Minibinder design against an SRPBCC family protein from Acidimicrobiales

The surface that the binder covers on this SRPBCC family protein combines a short helical stretch, bearing tryptophan, leucine and methionine, with a neighbouring strand and loops that carry several arginines. The binder is a helical protein of 80 residues. All structures and outcomes here are computed, and none has been confirmed by experiment.

Target sequence, possibly one domain of the protein: MAFRIEVADDCLTVWLSGWDRLMNGRRRLRFESSAVRRVSVDARGPLEDEVEHRALGVGTHDGAKRPGRRRVGSMIGRAVVGRQFWAVGAGPPSTRLLVLDLGLPPFARAVLEVDDVDAVAARLTATAGRS

Starting binder: VSAEVYDRLNDAFDEFHDEAKRAGPAARRLLRLIDRLANEREAERFFRELRRFARRHGGPAGRAARRLDRAWRRYLRAQQ

In silico complex, binder last:
């Protein structure tokens, strides 16, 4: 994978390498537990259906997304006001993804593919907010 | 840069990456360069080698390489 996700007690870090590092212009994104308002685990299909275009420009030429494609970068969707960051490999609509609701710019939401997603979600829920 | 130009570039990269894996040893150097991409200098090296590969190879990997090179050039122009 060109991205790697590290989970610690007080943060989650997305490390970018290769094409993803090049195209996102950064080596990492760090999500502090204190910035996480809510943690959930949701299926890829519904999450992907609401995402209409990447957030680098103002327009989109395709309202339908290419389902199951690898997504690493900024996104805009109908369900969330603001930008969201995705780090998700290619996969089926049943893939269960970690969703972080964030209170701070630059992202309102992060959608992340992690191993042991239920354990990670439980760990982050325990430390979310004022930790 | 418009979302269309950016999305087409990423799609072209993913298509090339898949075809390069199927092409076996012929694309090994390009696959190694992908792993080391970090900045504009390394991107320039990758795209120089990509253009060489596209000239030498027909078939799906060669066509994907040409499409990726075109998408990259459009992306660079759009950043102006």
């Amino acid at each position: 994978m060109a991205f790697r996700i590290e989970v610690a007690d007080d943060c989650l870090t997305v490390w970018l390498s290769g094409w993803d590092r090049l195209m996102n212009g950064r080596r990492r994104l760090r999500f502090e537990s204190s910035a996480v308002r809510r943690v959930s685990v949701d299926a890829r299909g519904p999450l992907e259906d609401e995402v209409e275009h990447r957030a680098l420009g103002v327009g989109t030429h395709d309202g339908a997304k290419r389902p199951g494609r690898r997504r690493v970068g900024s996104m805009i969707g109908r369900a969330v006001v603001g930008r969201q960051f995705w780090a998700v490999g290619a996969g089926p609509p049943s893939t269960r993804l970690l969703v972080l609701d964030l209170g701070l710019p630059p992202f309102a939401r992060a959608v992340l593919e992690v191993d042991d997603v239920d354990a990670v979600a439980a760990r982050l829920t325990a430390t979310a907010g004022r930790s | 840069v418009s979302a269309e130009v950016y999305d087409r570039l990423n799609d072209a990269f993913d298509e090339f990456h898949d075809e390069a894996k199927r092409a076996g040893p012929a694309a090994r150097r390009l696959l190694r360069l992908i792993d080391r991409l970090a900045n504009e200098r390394e991107a320039e090296r990758f795209f120089r080698e990509l253009r060489r590969f596209a000239r030498r190879h027909g078939g799906p990997a060669g066509r994907a390489a040409r499409r990726l090179d075109r998408a990259w050039r459009r992306y660079l122009r759009a950043q102006q």

Each variant makes a replacement in the binder and is compared with the working design, the best one up to that point.

1. Q: L9, in the binder's first helix, rests against target W19 and M23. Is L9R a gain or a loss for predicted binding? A: Seemingly a large loss. The variant has no reliable pose, so its contacts are unknown. A charged arginine is probably a poor partner for these largely nonpolar side chains, especially on a positively charged surface. L9 stays.

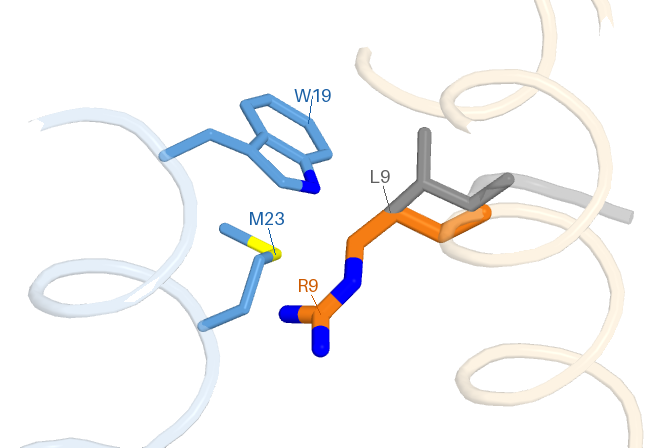
L9R beside target W19 and M23, with the old side chain gray, the new one orange and the target's residues blue. In every panel, a dashed line is a polar contact in that particular model; the text follows the consensus of the predictions, so the two can differ.

2. Q: Binder N10, also in the first helix, hydrogen bonds to target W19. Would dropping N10V from consideration mean missing a better binder? A: No, drop it; predicted binding declines sharply. No dependable placement emerges. Valine's side chain cannot hydrogen bond, which suggests that the position needs something the asparagine amide supplies.

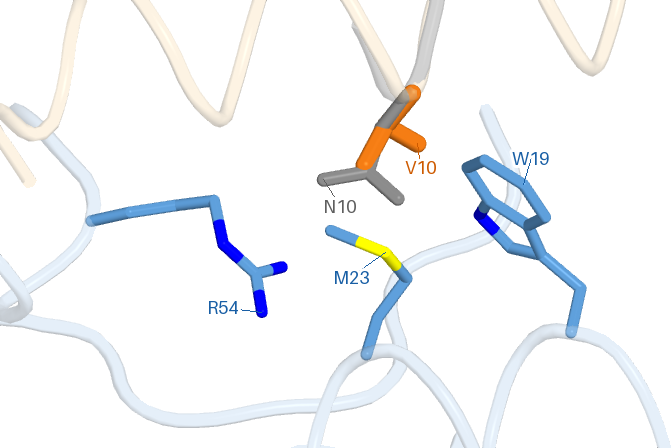
N10V laid onto the earlier design's pose, with target W19, M23 and R54.

3. Q: F13, a turn further along the binder helix, packs against target W19. Rank F13L against the working design: which is predicted to bind more strongly? A: The working design, by a wide margin. The variant's position on the target is uncertain. Leucine keeps the nonpolar character, so the flat aromatic ring may be what suits the tryptophan.

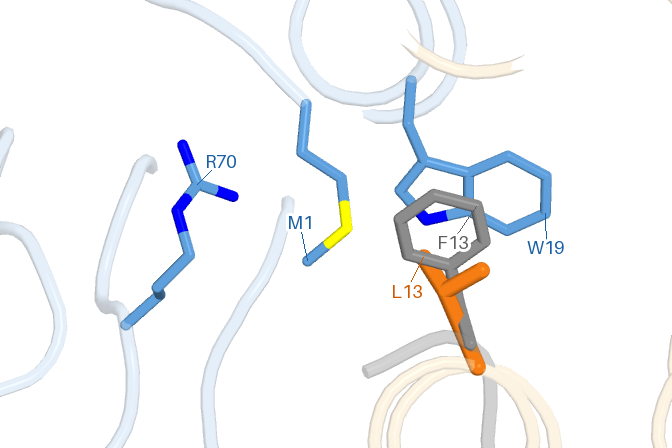
F13L with target M1, W19 and R70.

4. Q: L37, in a binder loop, lies against target G18, W19 and L22, and shares a backbone hydrogen bond with G18. Would the L37F variant lose grip on the target? A: Yes, its modelled grip loosens. F37 keeps the bond and the packing with G18 and W19, but neither it nor binder A43 now touches target L22. New contacts, from binder D7 to target G57 and binder N10 to target M23 and R54, do not compensate. The ring probably fits less well than leucine, which is retained.

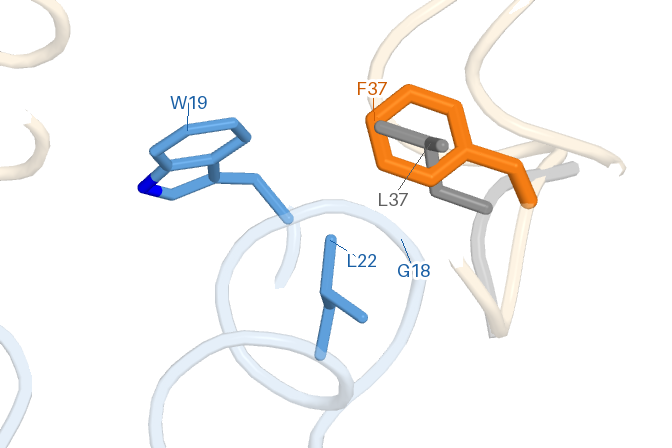
L37F with target G18, W19 and L22.

5. Q: Y6, early in the binder's first helix, leans on target M23. What would you expect from Y6V? A: Expect stronger binding, probably. V6 packs against target R54 instead. Binder A3 now hydrogen bonds to R54 through its backbone and touches target H61, while binder D7 bonds to the H61 backbone. The smaller side chain may let this end of the helix settle closer. Y6V enters the working design.

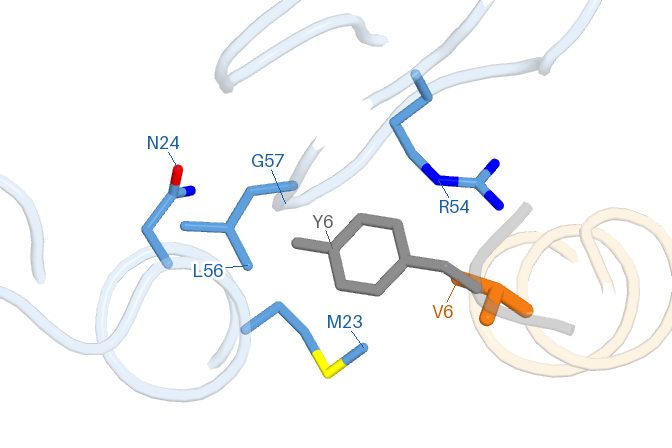
Y6V with target M23, N24, R54, L56 and G57.

6. Q: Binder F13 offers its ring to target W19. Would F13A make the binder better? A: Probably not; it looks worse in the prediction. A13 still touches W19, binder I34 gains packing and a backbone bond there, and binder D7 pairs with target R69. However, the links from binder A3 and D7 to target R54 and H61 that came with Y6V vanish. As with leucine, removing the ring seems to unsettle the fit, so F13 stays.

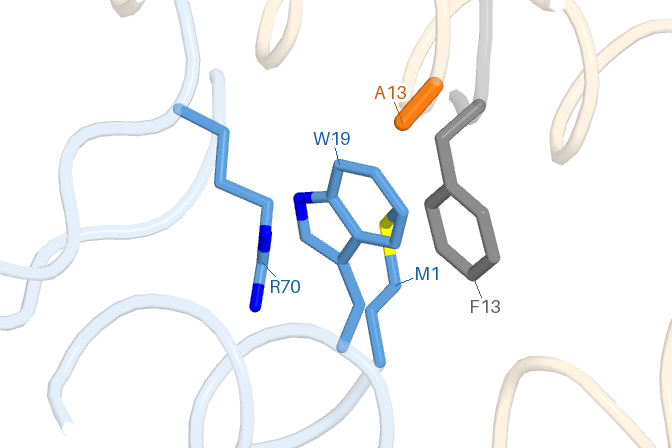
F13A with target M1, W19 and R70.

7. Q: D14, in the binder's first helix, forms a salt bridge with target R70. Is D14E a gain or a loss for predicted binding? A: Seemingly a gain. E14 forms its salt bridge with target R69 and packs against R70. The extra methylene keeps the negative charge while extending its reach, probably letting it engage both arginines. D14E is carried forward.

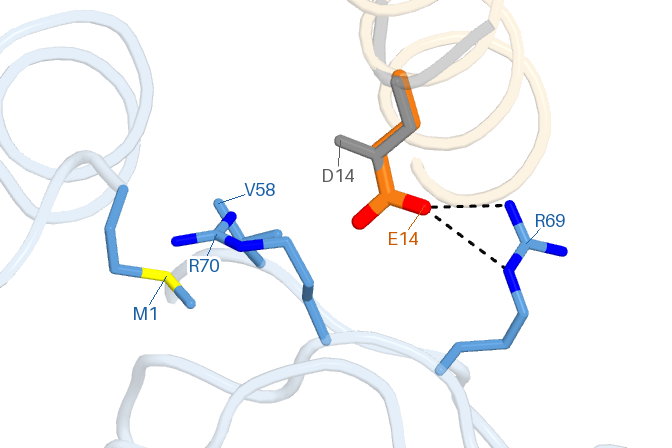
D14E with target M1, V58, R69 and R70.

8. Q: A71, in the binder's fourth helix, has no consistent contact with the target. Would passing over A71E mean missing a better binder? A: No, it is predicted to bind about the same. E71 also stays clear of the target, so its charge presumably has no partner to attract. The working design keeps A71.

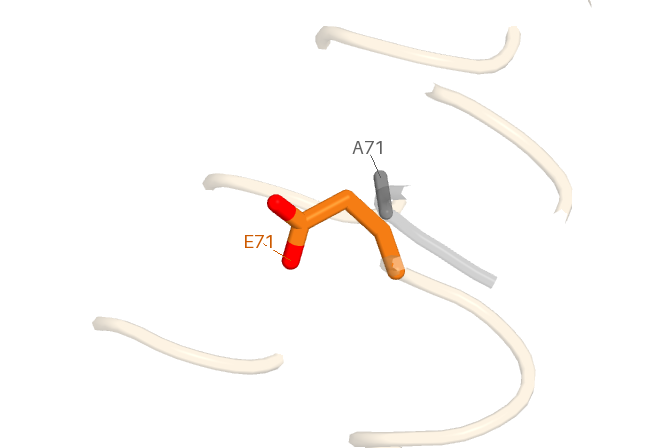
A71E, with no target residue close enough to be drawn.

9. Q: Binder L37 nestles against target G18, W19 and L22. Rank L37I against the working design: which is predicted to bind more strongly? A: The working design, by far. I37 touches only L22, and binder D7 loses its bond to the target H61 backbone. Isoleucine matches leucine in size but branches nearer the backbone, so shape appears to matter as well as hydrophobicity. Leucine stays.

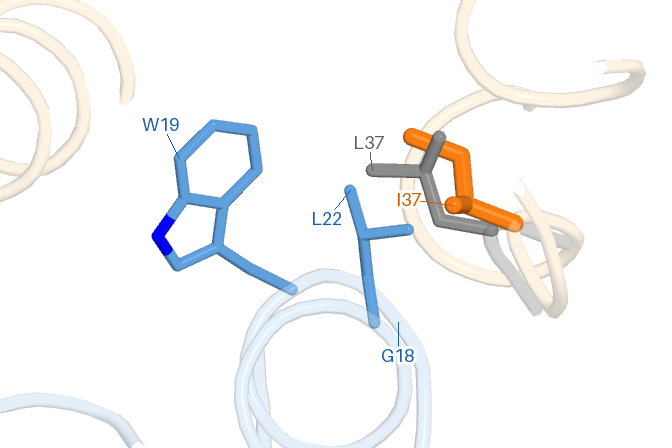
L37I with target G18, W19 and L22.

10. Q: Would L37K, replacing that same binder leucine against target G18, W19 and L22, cost the binder its grip? A: Yes, the modelled grip loosens greatly. K37 finds no lasting contact. Binder A38 moves onto target G18 and L22, and binder D35 bonds to the target M1 backbone. Meanwhile binder W72 leaves target W19, and binder D7 no longer bonds to target H61. The charged lysine probably avoids this nonpolar patch, and the variant is set aside.

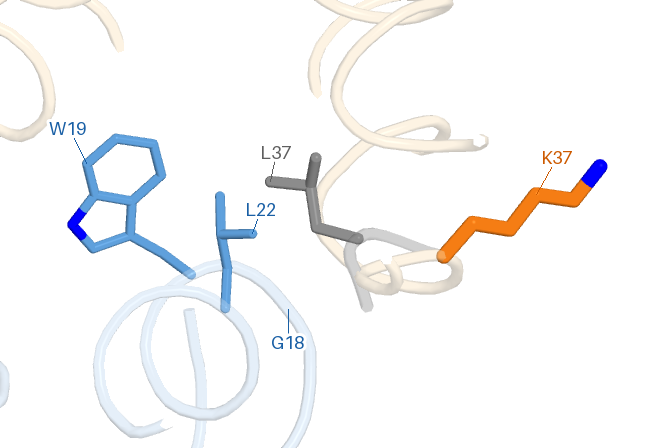
L37K with target G18, W19 and L22.

11. Q: E42, in the binder's third helix, makes no regular contact with the target. What would you expect from E42T? A: Stronger binding is the prediction. T42 does not engage the target either, so the contacts do not explain the gain. An indirect effect on the nearby binder loop is possible but unproven. E42T joins the working design.

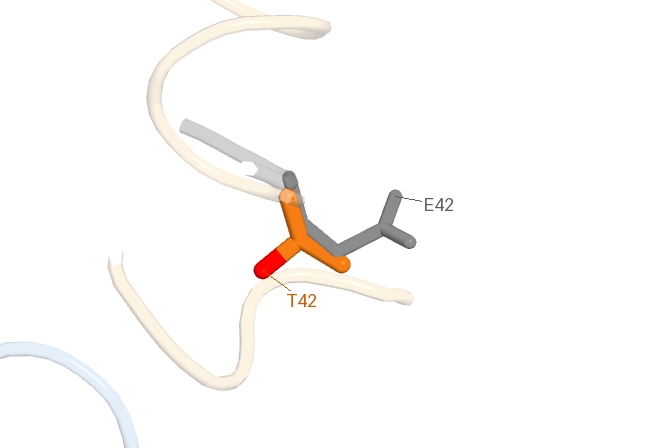
E42T, with no target residue near enough to be drawn.

12. Q: Binder E14 holds a salt bridge with target R69. Would E14H make the binder better? A: Probably not; predicted binding is far worse. H14 only grazes target W19 and R70, and the bond from binder D7 to target H61 disappears. Histidine is mostly neutral, so it likely cannot do what either aspartate or glutamate does among these arginines. E14 stays.

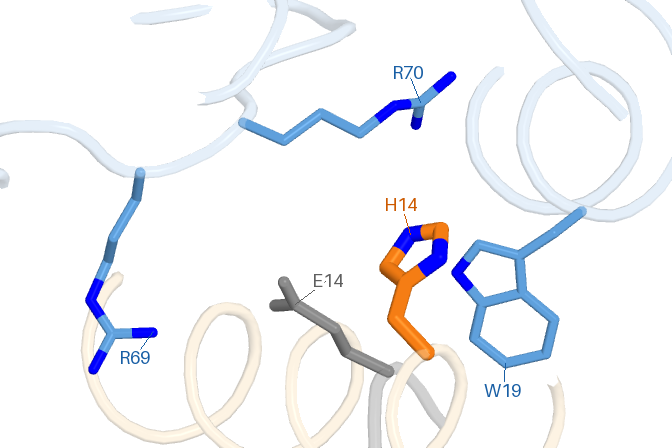
E14H with target W19, R69 and R70.

13. Q: Binder V6 sits against target R54. Is V6A a gain or a loss for predicted binding? A: Seemingly a loss. A6 scarcely reaches R54, and the backbone of binder A3 loses its bond to that arginine. Taken with the tyrosine result, this suggests that an intermediate size fits best, large enough to touch without crowding. V6 is kept.

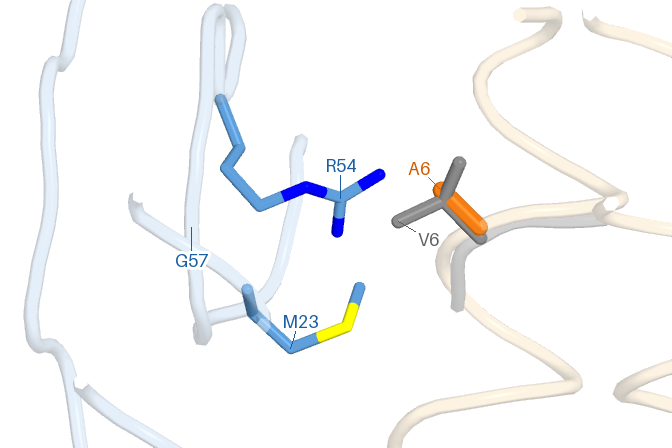
V6A with target M23, R54 and G57.

14. Q: A38, in the binder loop, touches target R21. Would dropping A38I mean missing a better binder? A: No, drop it; predicted binding declines. I38 still rests on R21, so the contacts offer no clear explanation. A bulky, branched side chain may be harder for the loop to accommodate.

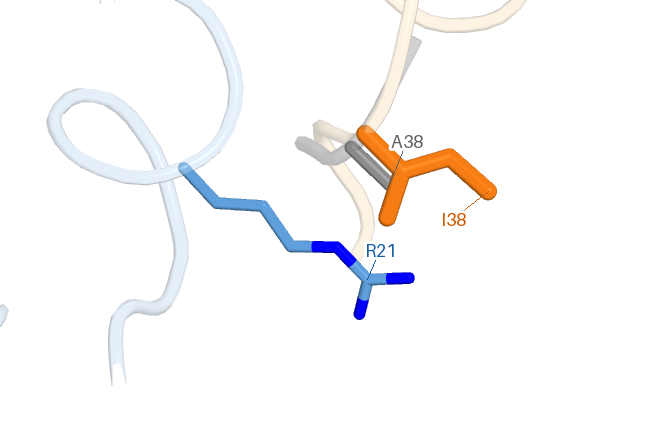
A38I with target R21.

15. Q: Binder L37 still lies against target G18, W19 and L22. Rank L37F against the working design, which now carries Y6V+D14E+E42T: which is predicted to bind more strongly? A: The working design, and by a lot. This time F37 reaches the same partners as leucine, and binder I34 touches target G18. But binder A38 leaves target R21, and binder D7 loses target H61. In both backgrounds the ring seems to displace its neighbours, so leucine remains.

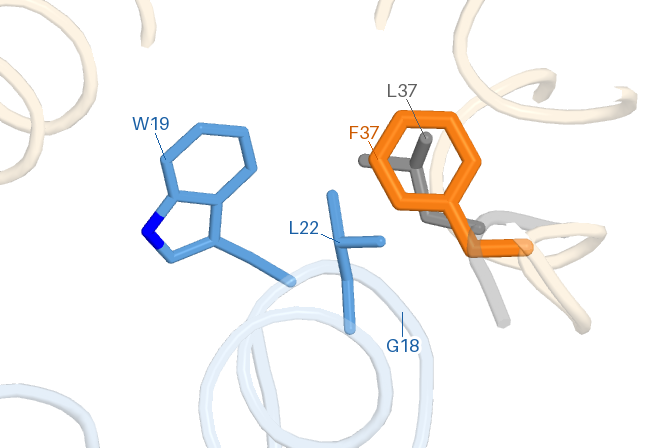
L37F with target G18, W19 and L22.

16. Q: Binder N10 now hydrogen bonds to target W19 and the backbone of target G57, and packs against target V58. Would the N10D variant lose grip? A: Yes, its modelled grip loosens markedly. D10 keeps the W19 bond and forms a salt bridge with target R54, but gives up G57 and V58. Binder V6 gains target L56, while binder A3 and D7 lose their bonds to target R54 and H61. Aspartate lacks the amide's hydrogen bond donor and may compete with D7 for R54. N10 stays.

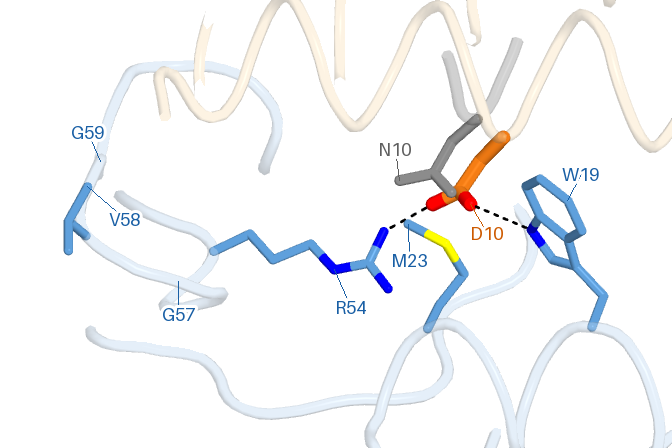
N10D with target W19, M23, R54, G57, V58 and G59.

17. Q: D11, in the binder's first helix, forms salt bridges with target R66 and R69. What would you expect from D11K? A: Expect much weaker binding, most likely. K11 has no stable partner, and the bonds from binder A3 to target R54 and binder D7 to target H61 are gone. Reversing the charge presumably turns attraction into repulsion. D11 is retained.

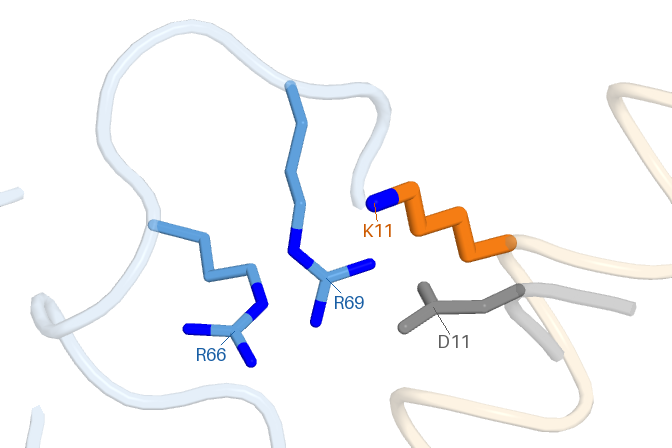
D11K with target R66 and R69.

18. Q: Binder N10 links target W19, G57 and V58. Would N10S make the binder better? A: Probably not; the prediction is far worse, with no trustworthy pose to inspect. Serine is polar but short. Together with valine and aspartate, it suggests that the position needs asparagine's reach and its ability both to donate and to accept hydrogen bonds. N10 remains.

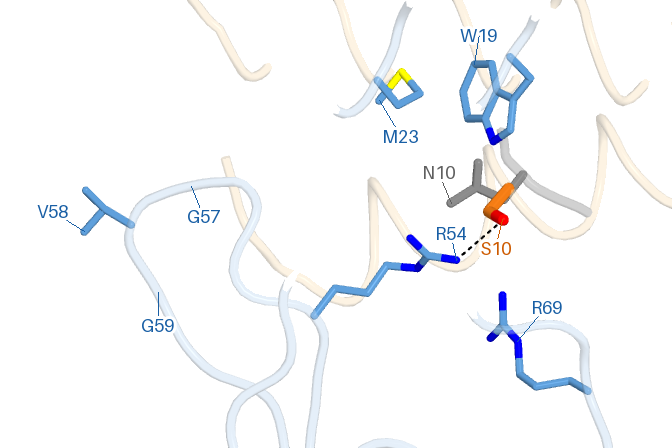
N10S with target W19, M23, R54, G57, V58, G59 and R69.

The best design overall is Y6V+D14E+E42T. It is predicted to bind far better than the starting binder, and its interface is modelled with confidence.

Final binder: VSAEVVDRLNDAFEEFHDEAKRAGPAARRLLRLIDRLANERTAERFFRELRRFARRHGGPAGRAARRLDRAWRRYLRAQQ

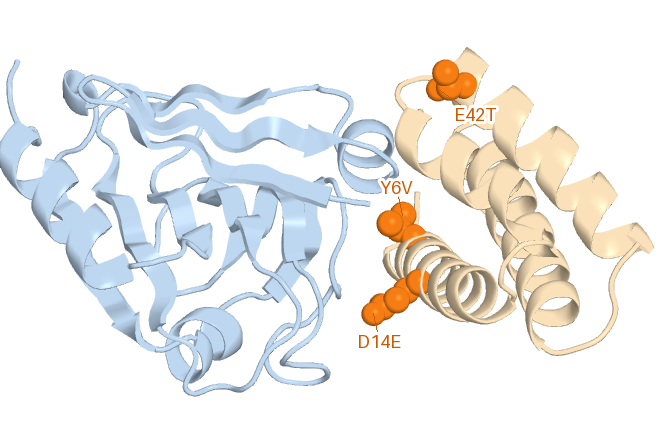
The whole final complex, with the target pale blue, the binder pale orange and the side chains that differ from the start as orange spheres.

The predictions favor a closely fitted nonpolar cover for target W19, L22 and M23, with binder leucines at 9 and 37, an aromatic ring at 13 and a small alanine at 38 beside target R21. Binder A43, F47, W72 and Y75 complete that cover, although they are not varied here. Asparagine is favored at binder position 10, connecting target W19 with G57 and V58.

Toward the target's arginines, the predictions favor aspartate at binder position 11, glutamate at 14 and a mid-sized valine at 6. Binder A3 and D7 engage target R54 and H61, and many weaker variants lose part of that network, though this may be a symptom of a poorer fit. Threonine at binder position 42 is favored for reasons that remain unclear.

The predictions argue against positive charge at binder positions 9, 11 and 37, losing the acid at 14, added bulk at 38, and a side chain as large as tyrosine or as small as alanine at 6. Even conservative replacements at 10, 13 and 37 are disfavored.